Biochemist: Which surface of the target, a bacterial DUF4258 domain-containing protein, does this nanobody cover?

Target: MREVPNQIISLVKDHQVLFSAKARHQLDTGIFDSDDLIHSVLYGQVVKKERDEERAFHYKYTIIGPARSGITIYSCGKIVNLLEKAYFIITFHETR

Starting nanobody: EVQLVESGGGLVQAGGSLRLSCVASGIVDGLNHMAWYRQPPGNERDWVATIFNDFTFYADSVKGRFTVSRDNAKNTLYLQMNSLEPEDTATYYCWDVERKIWGQGTLVTVSS

In silico complex, binder last:
């Protein structure tokens, strides 16, 4: 499957996105901001979907997509359900 | 030393099609990471499409209507634009993401 699931697109469009401590540090110190990551998910493609081994029906998604500058980003994230559903970005890095 | 030259813009009626070309001159090792942007009259430059290796990405406003492609033997990037709408009116630019080089732009005008 290459398309980003509609549920993830909806969460990202509604700004229901969370970042890991590692991802937040990279945003604070790198060349990409949160809007670049959101752009890369919103307009990206799924290159890998992995089952979360701890819980059934939980998946992690590896997405490649463009930042606003056109530089492509790999990100890894998953849907979480805390007070409300959100897309949780675990890691990301620029493609080379 | 590398230069990008766009062509193929012009006046077209709504519903019509155009194919833009972006030819890279100079010493080029292929066009592996390229993008199209457009600047509507009086507005900021907006992202349209990106090609990275075998991946293609599109803005929502053009998805299903525009197709980005390339021919590395000719050092040429293409944008096929179908089902054109007046809101597609803009100067279209190619962008070499790695070399950070813009083309000169080609004007597309879509009449209603």
């Amino acid at each position: 499957m290459r398309e980003v699931p509609n549920q993830i697109i909806s969460l990202v469009k509604d700004h229901q996105v969370l970042f890991s401590a590692k991802a937040r540090h990279q945003l604070d110190t790198g060349i990409f901001d949160s809007d670049d990551l959101i752009h890369s998910v919103l307009y990206g493609q799924v290159v890998k979907k992995e089952r979360d081994e701890e819980r059934a029906f939980h998946y992690k998604y590896t997405i490649i997509g463009p930042a606003r500058s056109g530089i492509t980003i790999y990100s890894c994230g998953k849907i979480v359900n805390l007070l409300e559903k959100a897309y949780f970005i675990i890691t990301f890095h620029e493609t080379r | 030393e590398v230069q990008l030259v766009e062509s193929g813009g012009g006046l077209v009626q709504a519903g019509g099609s155009l194919r833009l070309s972006c030819v890279a001159s100079g010493i080029v090792d292929g066009l592996n990471h390229m993008a199209w942007y457009r600047q509507p009259p009086g507005n900021e430059r907006d992202w349209v499409a990106t090609i990275f290796n075998d991946f293609t990405f599109y803005a929502d406003s053009v998805k299903g209507r525009f197709t980005v492609s390339r021919d590395n033997a000719k050092n040429t990037l293409y944008l096929q634009m179908n089902s054109l709408e007046p809101e597609d009116t803009a100067t279209y630019y190619c962008w070499d993401v790695e070399r950070k080089i813009w083309g000169q732009g080609t004007l597309v005008t879509v009449s209603s």

Structural biologist: It covers strands carrying Gln45, Val47, Ile64, Pro66 and Thr72, the loop around Ser69, and helical Tyr43. Numbering is sequential along each chain, not an antibody scheme. All structures and binding outcomes here are computed, with nothing measured experimentally.

Biochemist: The first round combines F52I and F55L in the binder's CDR2. Phe52 rests on target Ile64, Thr72 and Thr95, and Phe55 on Val47 and Ile64. Should I expect binding to stay intact, or change?

Structural biologist: Expect a large predicted change for the worse. No reliable pose emerges. Removing both rings may leave Ile64 poorly covered, but neither substitution can be blamed individually.

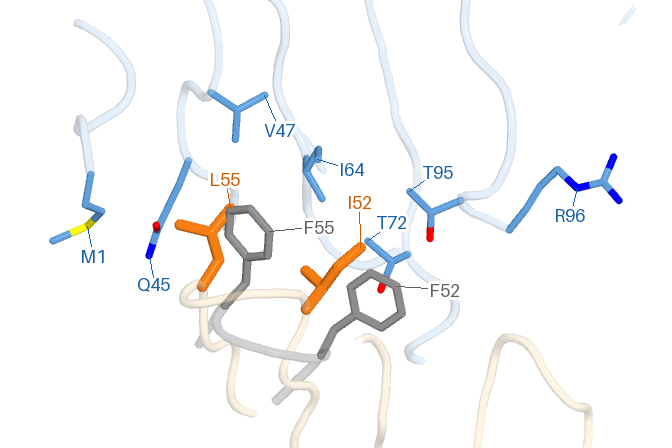
F52I and F55L near target Val47, Ile64 and Thr95, with old side chains gray, new ones orange and target residues blue. The close-ups each come from a single predicted structure, whose polar contacts are dashed; the text counts only contacts that most of the models share.

Biochemist: Next come T56P and F57R, also in CDR2. Thr56's backbone hydrogen-bonds to target Gln45, while Phe57 lies across Gly44, Gln45 and Ile64 through Pro66. Would this variant bind less well?

Structural biologist: Yes, far less well in the prediction, with no dependable placement. Proline lacks a backbone NH and arginine brings charge to a largely nonpolar patch, so either could be responsible.

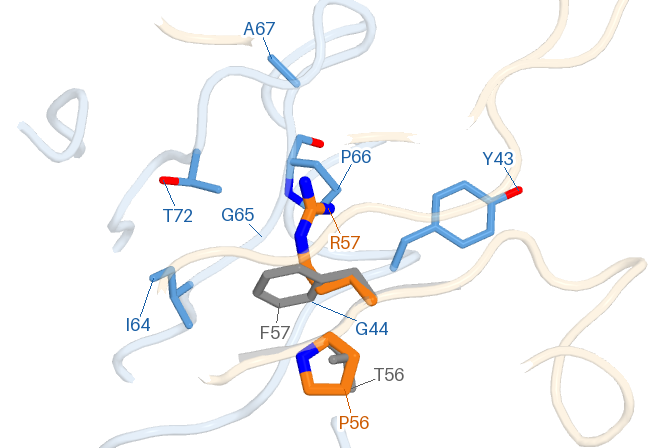
T56P and F57R overlaid on the earlier pose, near target Gly44, Ile64 and Pro66.

Biochemist: Would skipping F57P alone, on that same patch, mean missing a better binder?

Structural biologist: No, predicted binding declines steeply, and the pose is uncertain. Proline probably cannot replace the broad aromatic face, and it constrains the backbone.

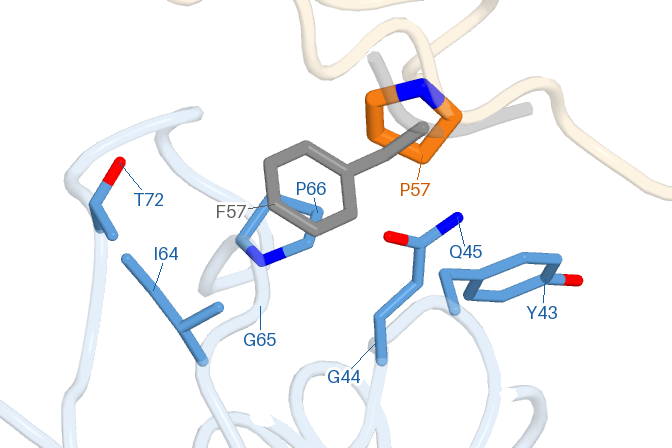
F57P near target Gly44, Gln45, Ile64 and Pro66.

Biochemist: CDR1's His33 hydrogen-bonds to the target's Gly70 backbone and touches Ile71 and Thr72; CDR2's Tyr58 grazes target Tyr43. How would H33K with Y58A change engagement?

Structural biologist: Modelled engagement weakens greatly, leaving no trustworthy pose. Flexible, charged lysine may suit that spot poorly, or Tyr58 may support the binder's own structure.

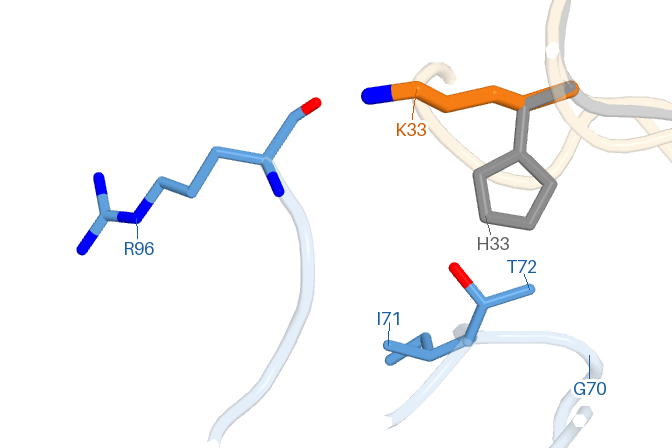
H33K overlaid on the earlier pose, near target Gly70, Ile71 and Thr72.

Biochemist: CDR2's Thr50 brushes target Pro66 and Gly70, and Thr56 has its backbone bond to Gln45. Does T50V with T56D improve binding, or is it a liability?

Structural biologist: It's a predicted liability, though milder than the earlier ones. The pose is unresolved, so I can't say whether losing the hydroxyl at 50 or adding charge at 56 matters more.

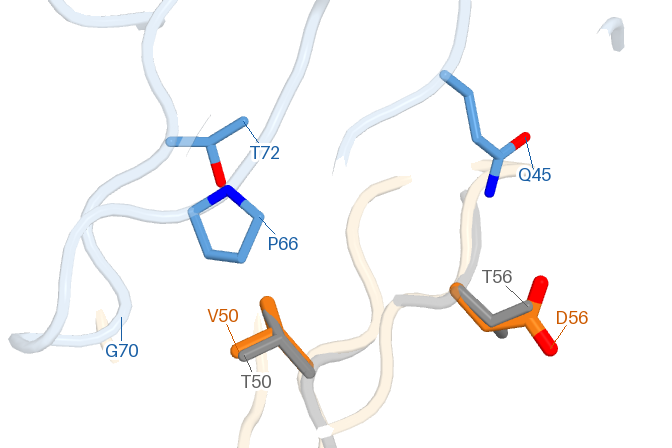
T50V and T56D near target Gln45, Pro66 and Gly70.

Biochemist: F57E replaces the ring over target Ile64 and Pro66 with an acid. Should I expect binding to change?

Structural biologist: Yes, it's computed to be much worse, without a credible pose. Burying a carboxylate against those nonpolar side chains would probably be costly.

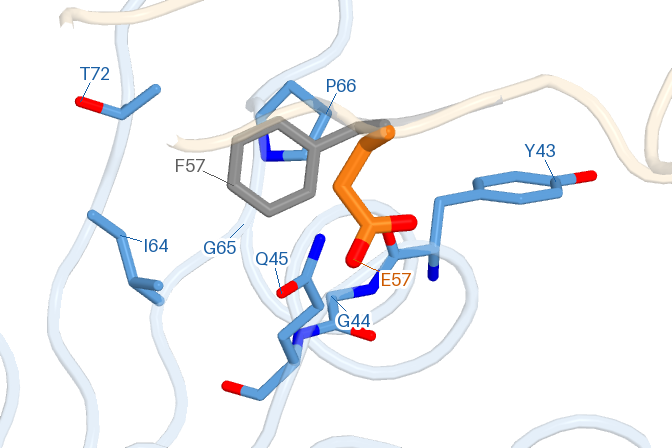
F57E overlaid on the earlier pose, near target Ile64, Gly65 and Pro66.

Biochemist: Now F52Y with E98R. Phe52 contacts target Ile64, Thr72 and Thr95, while CDR3's Glu98 has no consistent partner. Would this bind less well?

Structural biologist: No, it's predicted to bind better, and becomes the current lead. Tyr52 keeps target Ile64 and Thr95 and trades Thr72 for Tyr74; Arg98 only skims Arg96. The binder's His33 gives up its earlier contacts for a hydrogen bond to Thr72, and framework Trp47 gains Ser69 and Gly70. That resettling may explain the gain, but the substitutions aren't separated.

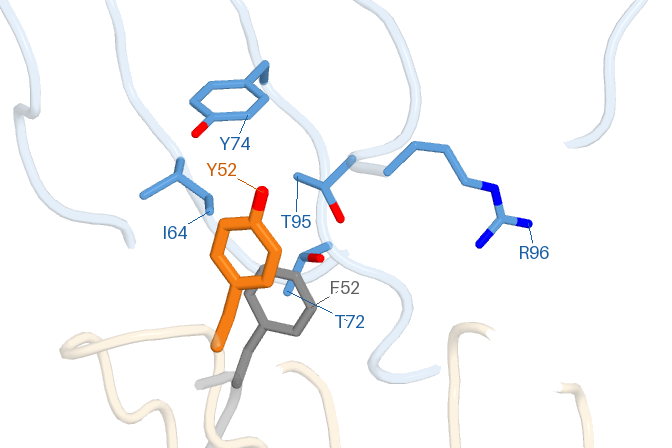
F52Y near target Ile64, Tyr74 and Thr95.

Biochemist: In that lead, Phe57 covers target Gln45, Ile64 through Pro66, and Thr72, while Arg98 skims Arg96. I'm tempted to drop F57T with R98W. Would I miss a better binder?

Structural biologist: No, drop it; predicted binding falls sharply and no convincing pose remains. Threonine is probably too small for that patch, though the tryptophan could contribute.

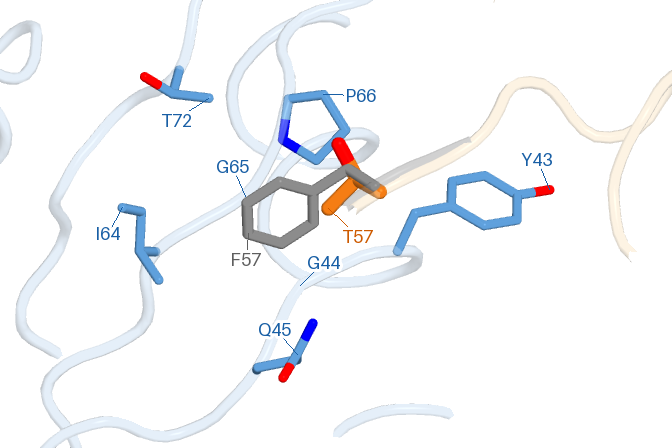
F57T overlaid on the earlier pose, near target Gln45, Ile64, Pro66 and Thr72.

Biochemist: CDR2's Asp54 lightly touches target Met1, and Phe57 covers the same patch. How would D54N with F57Y change engagement?

Structural biologist: It weakens greatly in the model, with no settled pose. Tyrosine keeps the ring, but its hydroxyl may lack room or a partner. The lost charge at 54 is another possibility.

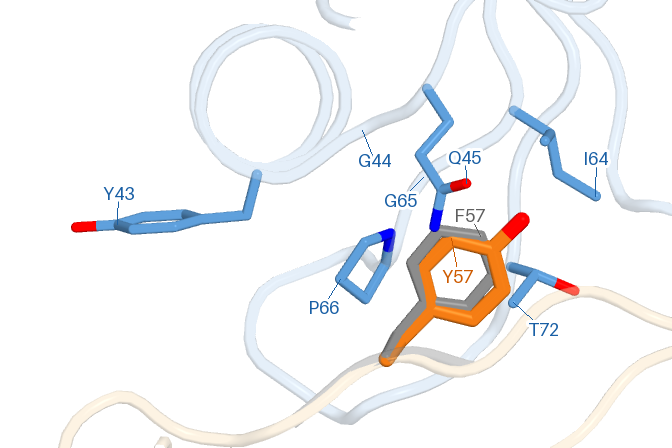
F57Y overlaid on the earlier pose, near target Gly44, Ile64 and Pro66.

Biochemist: Next is F55L with V97H. Phe55 contacts target Met1, Gln45, Val47 and Ile64; CDR3's Val97 now holds nothing consistently. Improvement or liability?

Structural biologist: A large predicted improvement, and both substitutions enter the current lead. Leu55 keeps only Met1 and Ile64. His97 leans on target Ile71 and hydrogen-bonds to Glu94, plausibly because its ring offers both a flat face and polar nitrogens. The binder's His33 also gains Thr95. This round alone can't apportion the credit.

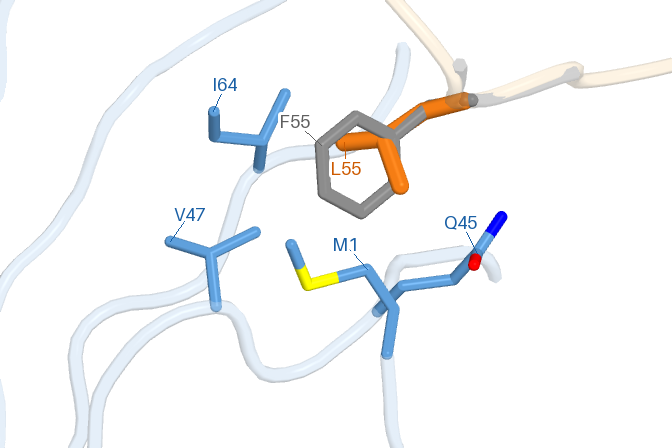
F55L near target Met1, Gln45, Val47 and Ile64.

Biochemist: His33 now touches target Thr95 and hydrogen-bonds to Thr72 and the Arg96 backbone. Thr50 bonds to the Gly70 backbone. Should I expect H33S with T50L to leave binding intact?

Structural biologist: No, expect it to be far worse, with no reliable pose predicted. Serine may be too short to reach those partners, and leucine's side chain cannot hydrogen-bond.

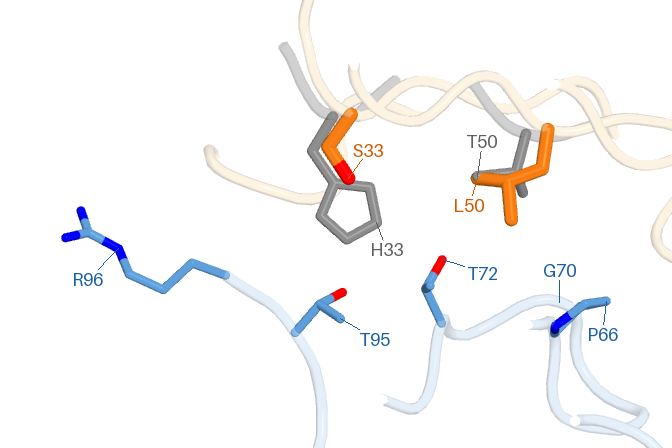
H33S and T50L near target Gly70, Thr72, Thr95 and Arg96.

Biochemist: L55F restores the ring where Leu55 meets target Met1 and Ile64. Would it bind less well than the current lead?

Structural biologist: Yes, less well by prediction. Phe55 touches Gln45, Val47 and Ile64 but leaves Met1, and framework Asp60 loses its hydrogen bond to target Tyr43. So leucine itself helps in this background, perhaps by letting the binder seat better.

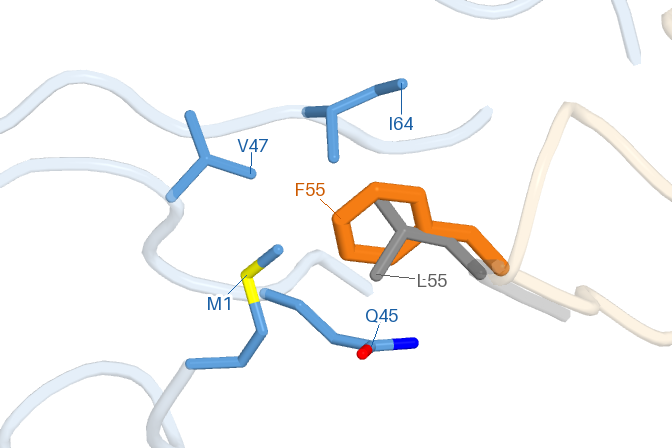
L55F near target Met1, Gln45, Val47 and Ile64.

Biochemist: Tyr52 rests on target Ile64 and Thr95, and Phe57 spans its patch from Gly44 to Thr72. Would omitting Y52S with F57L cost me a better binder?

Structural biologist: No, computed binding drops heavily and the placement is unclear. Shrinking both aromatics probably strips away much of the packing around Ile64.

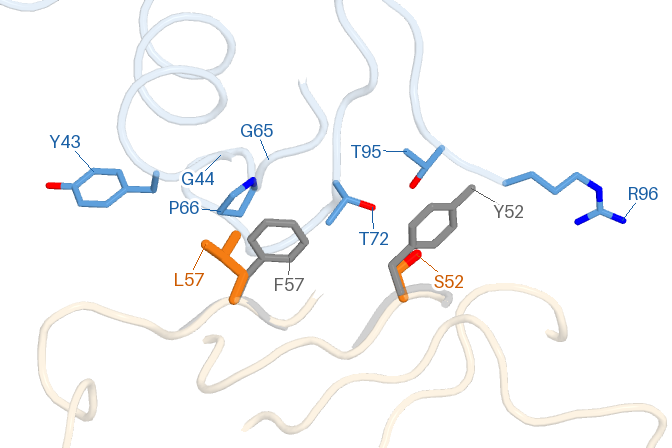
Y52S and F57L overlaid on the earlier pose, near target Pro66, Thr72 and Thr95.

Biochemist: How would H33N alone change engagement, given His33's contacts with target Thr72, Thr95 and Arg96?

Structural biologist: It strengthens predicted engagement and joins the current lead. Asn33 gives up Thr72, hydrogen-bonds to Thr95, keeps the Arg96 backbone bond and nestles against that residue. A compact amide that both donates and accepts hydrogen bonds seems to fit this polar loop.

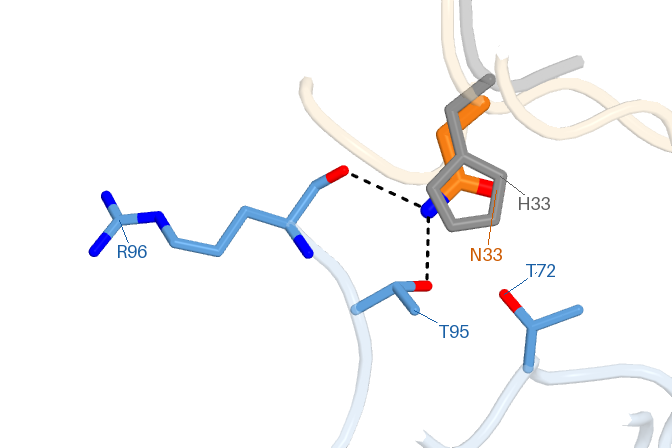
H33N near target Thr72, Thr95 and Arg96.

Biochemist: Phe57 still covers target Gly44, Gln45, Ile64 through Pro66, and Thr72. Does F57I help, or is it a liability?

Structural biologist: It's a severe liability in the prediction. Ile57 reaches only Ile64 and Pro66. The binder's Leu55 picks up Gln45, but Trp47 loses Ser69 and Thr50 loses its Gly70 bond. Hydrophobicity alone appears insufficient without the flat ring.

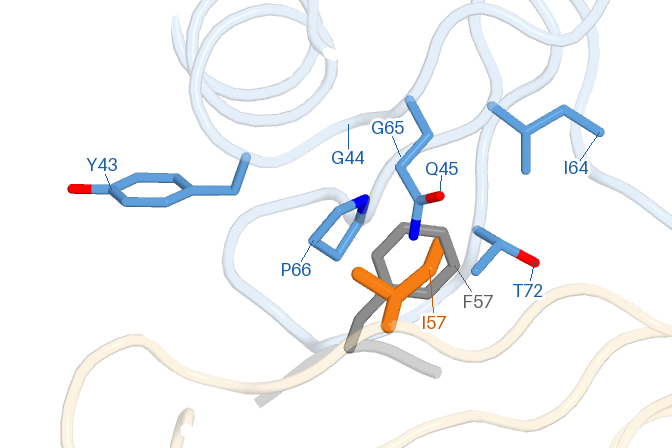
F57I near target Gly44, Gln45, Ile64 and Pro66.

Biochemist: CDR1's Asn32 grazes target Arg96, and Tyr52 sits on Ile64 and Thr95. Should I expect N32S with Y52L to change binding?

Structural biologist: Yes, for the worse, according to the model. Leu52 keeps both partners, but Ser32 has no stable contact and Asn33 stops packing against target Arg96. That loosening may explain the decline, and either substitution could cause it.

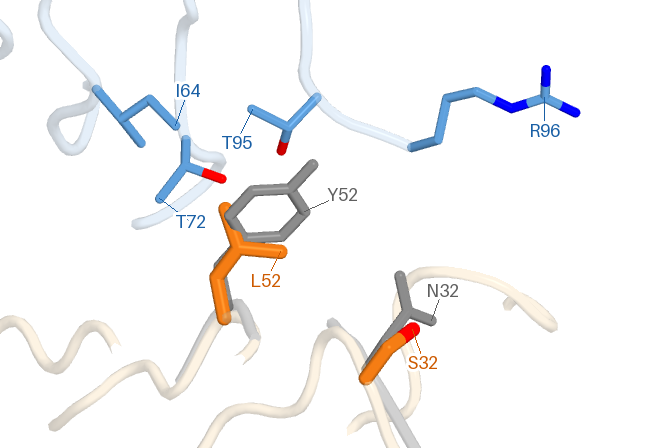
N32S and Y52L near target Ile64, Thr95 and Arg96.

Biochemist: Which design comes out best overall?

Structural biologist: The one carrying H33N, F52Y, F55L, V97H and E98R. It's predicted to bind far better than the start, with a confidently modelled interface.

Final nanobody: EVQLVESGGGLVQAGGSLRLSCVASGIVDGLNNMAWYRQPPGNERDWVATIYNDLTFYADSVKGRFTVSRDNAKNTLYLQMNSLEPEDTATYYCWDHRRKIWGQGTLVTVSS

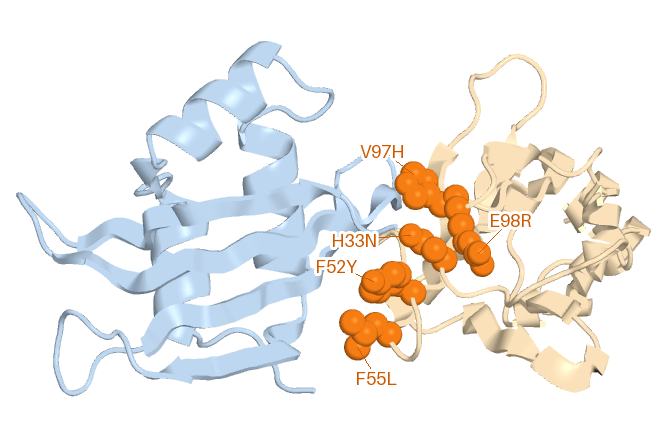
The final complex, with the target pale blue, the binder pale orange and side chains that differ from the start as orange spheres.

Biochemist: So what does this target want from a binder?

Structural biologist: The predictions favor nonpolar packing around target Ile64 and Pro66, bordered by hydrogen bonds. Binder position 57 wants phenylalanine: every variant replacing it fares far worse, including proline, glutamate and isoleucine alone. Leucine beats phenylalanine at 55, and asparagine beats histidine at 33, facing target Thr95 and Arg96. Tyr52 and His97 appear to suit their sites, though each arrives with another substitution.

In the best model, binder Tyr37 and Thr50 bond to the target's Ser69 and Gly70 backbone, with Trp47 packed alongside. Binder Thr56 holds Gln45 through its backbone, Asp60 bonds to Tyr43, and Lys100 forms a salt bridge with Glu94. The predictions favor keeping that network, and avoiding charge or lost ring area at 57. More tentatively, since the evidence comes from paired substitutions, they disfavor nonaromatic residues at 52, nonpolar ones at 50, and lysine or serine at 33.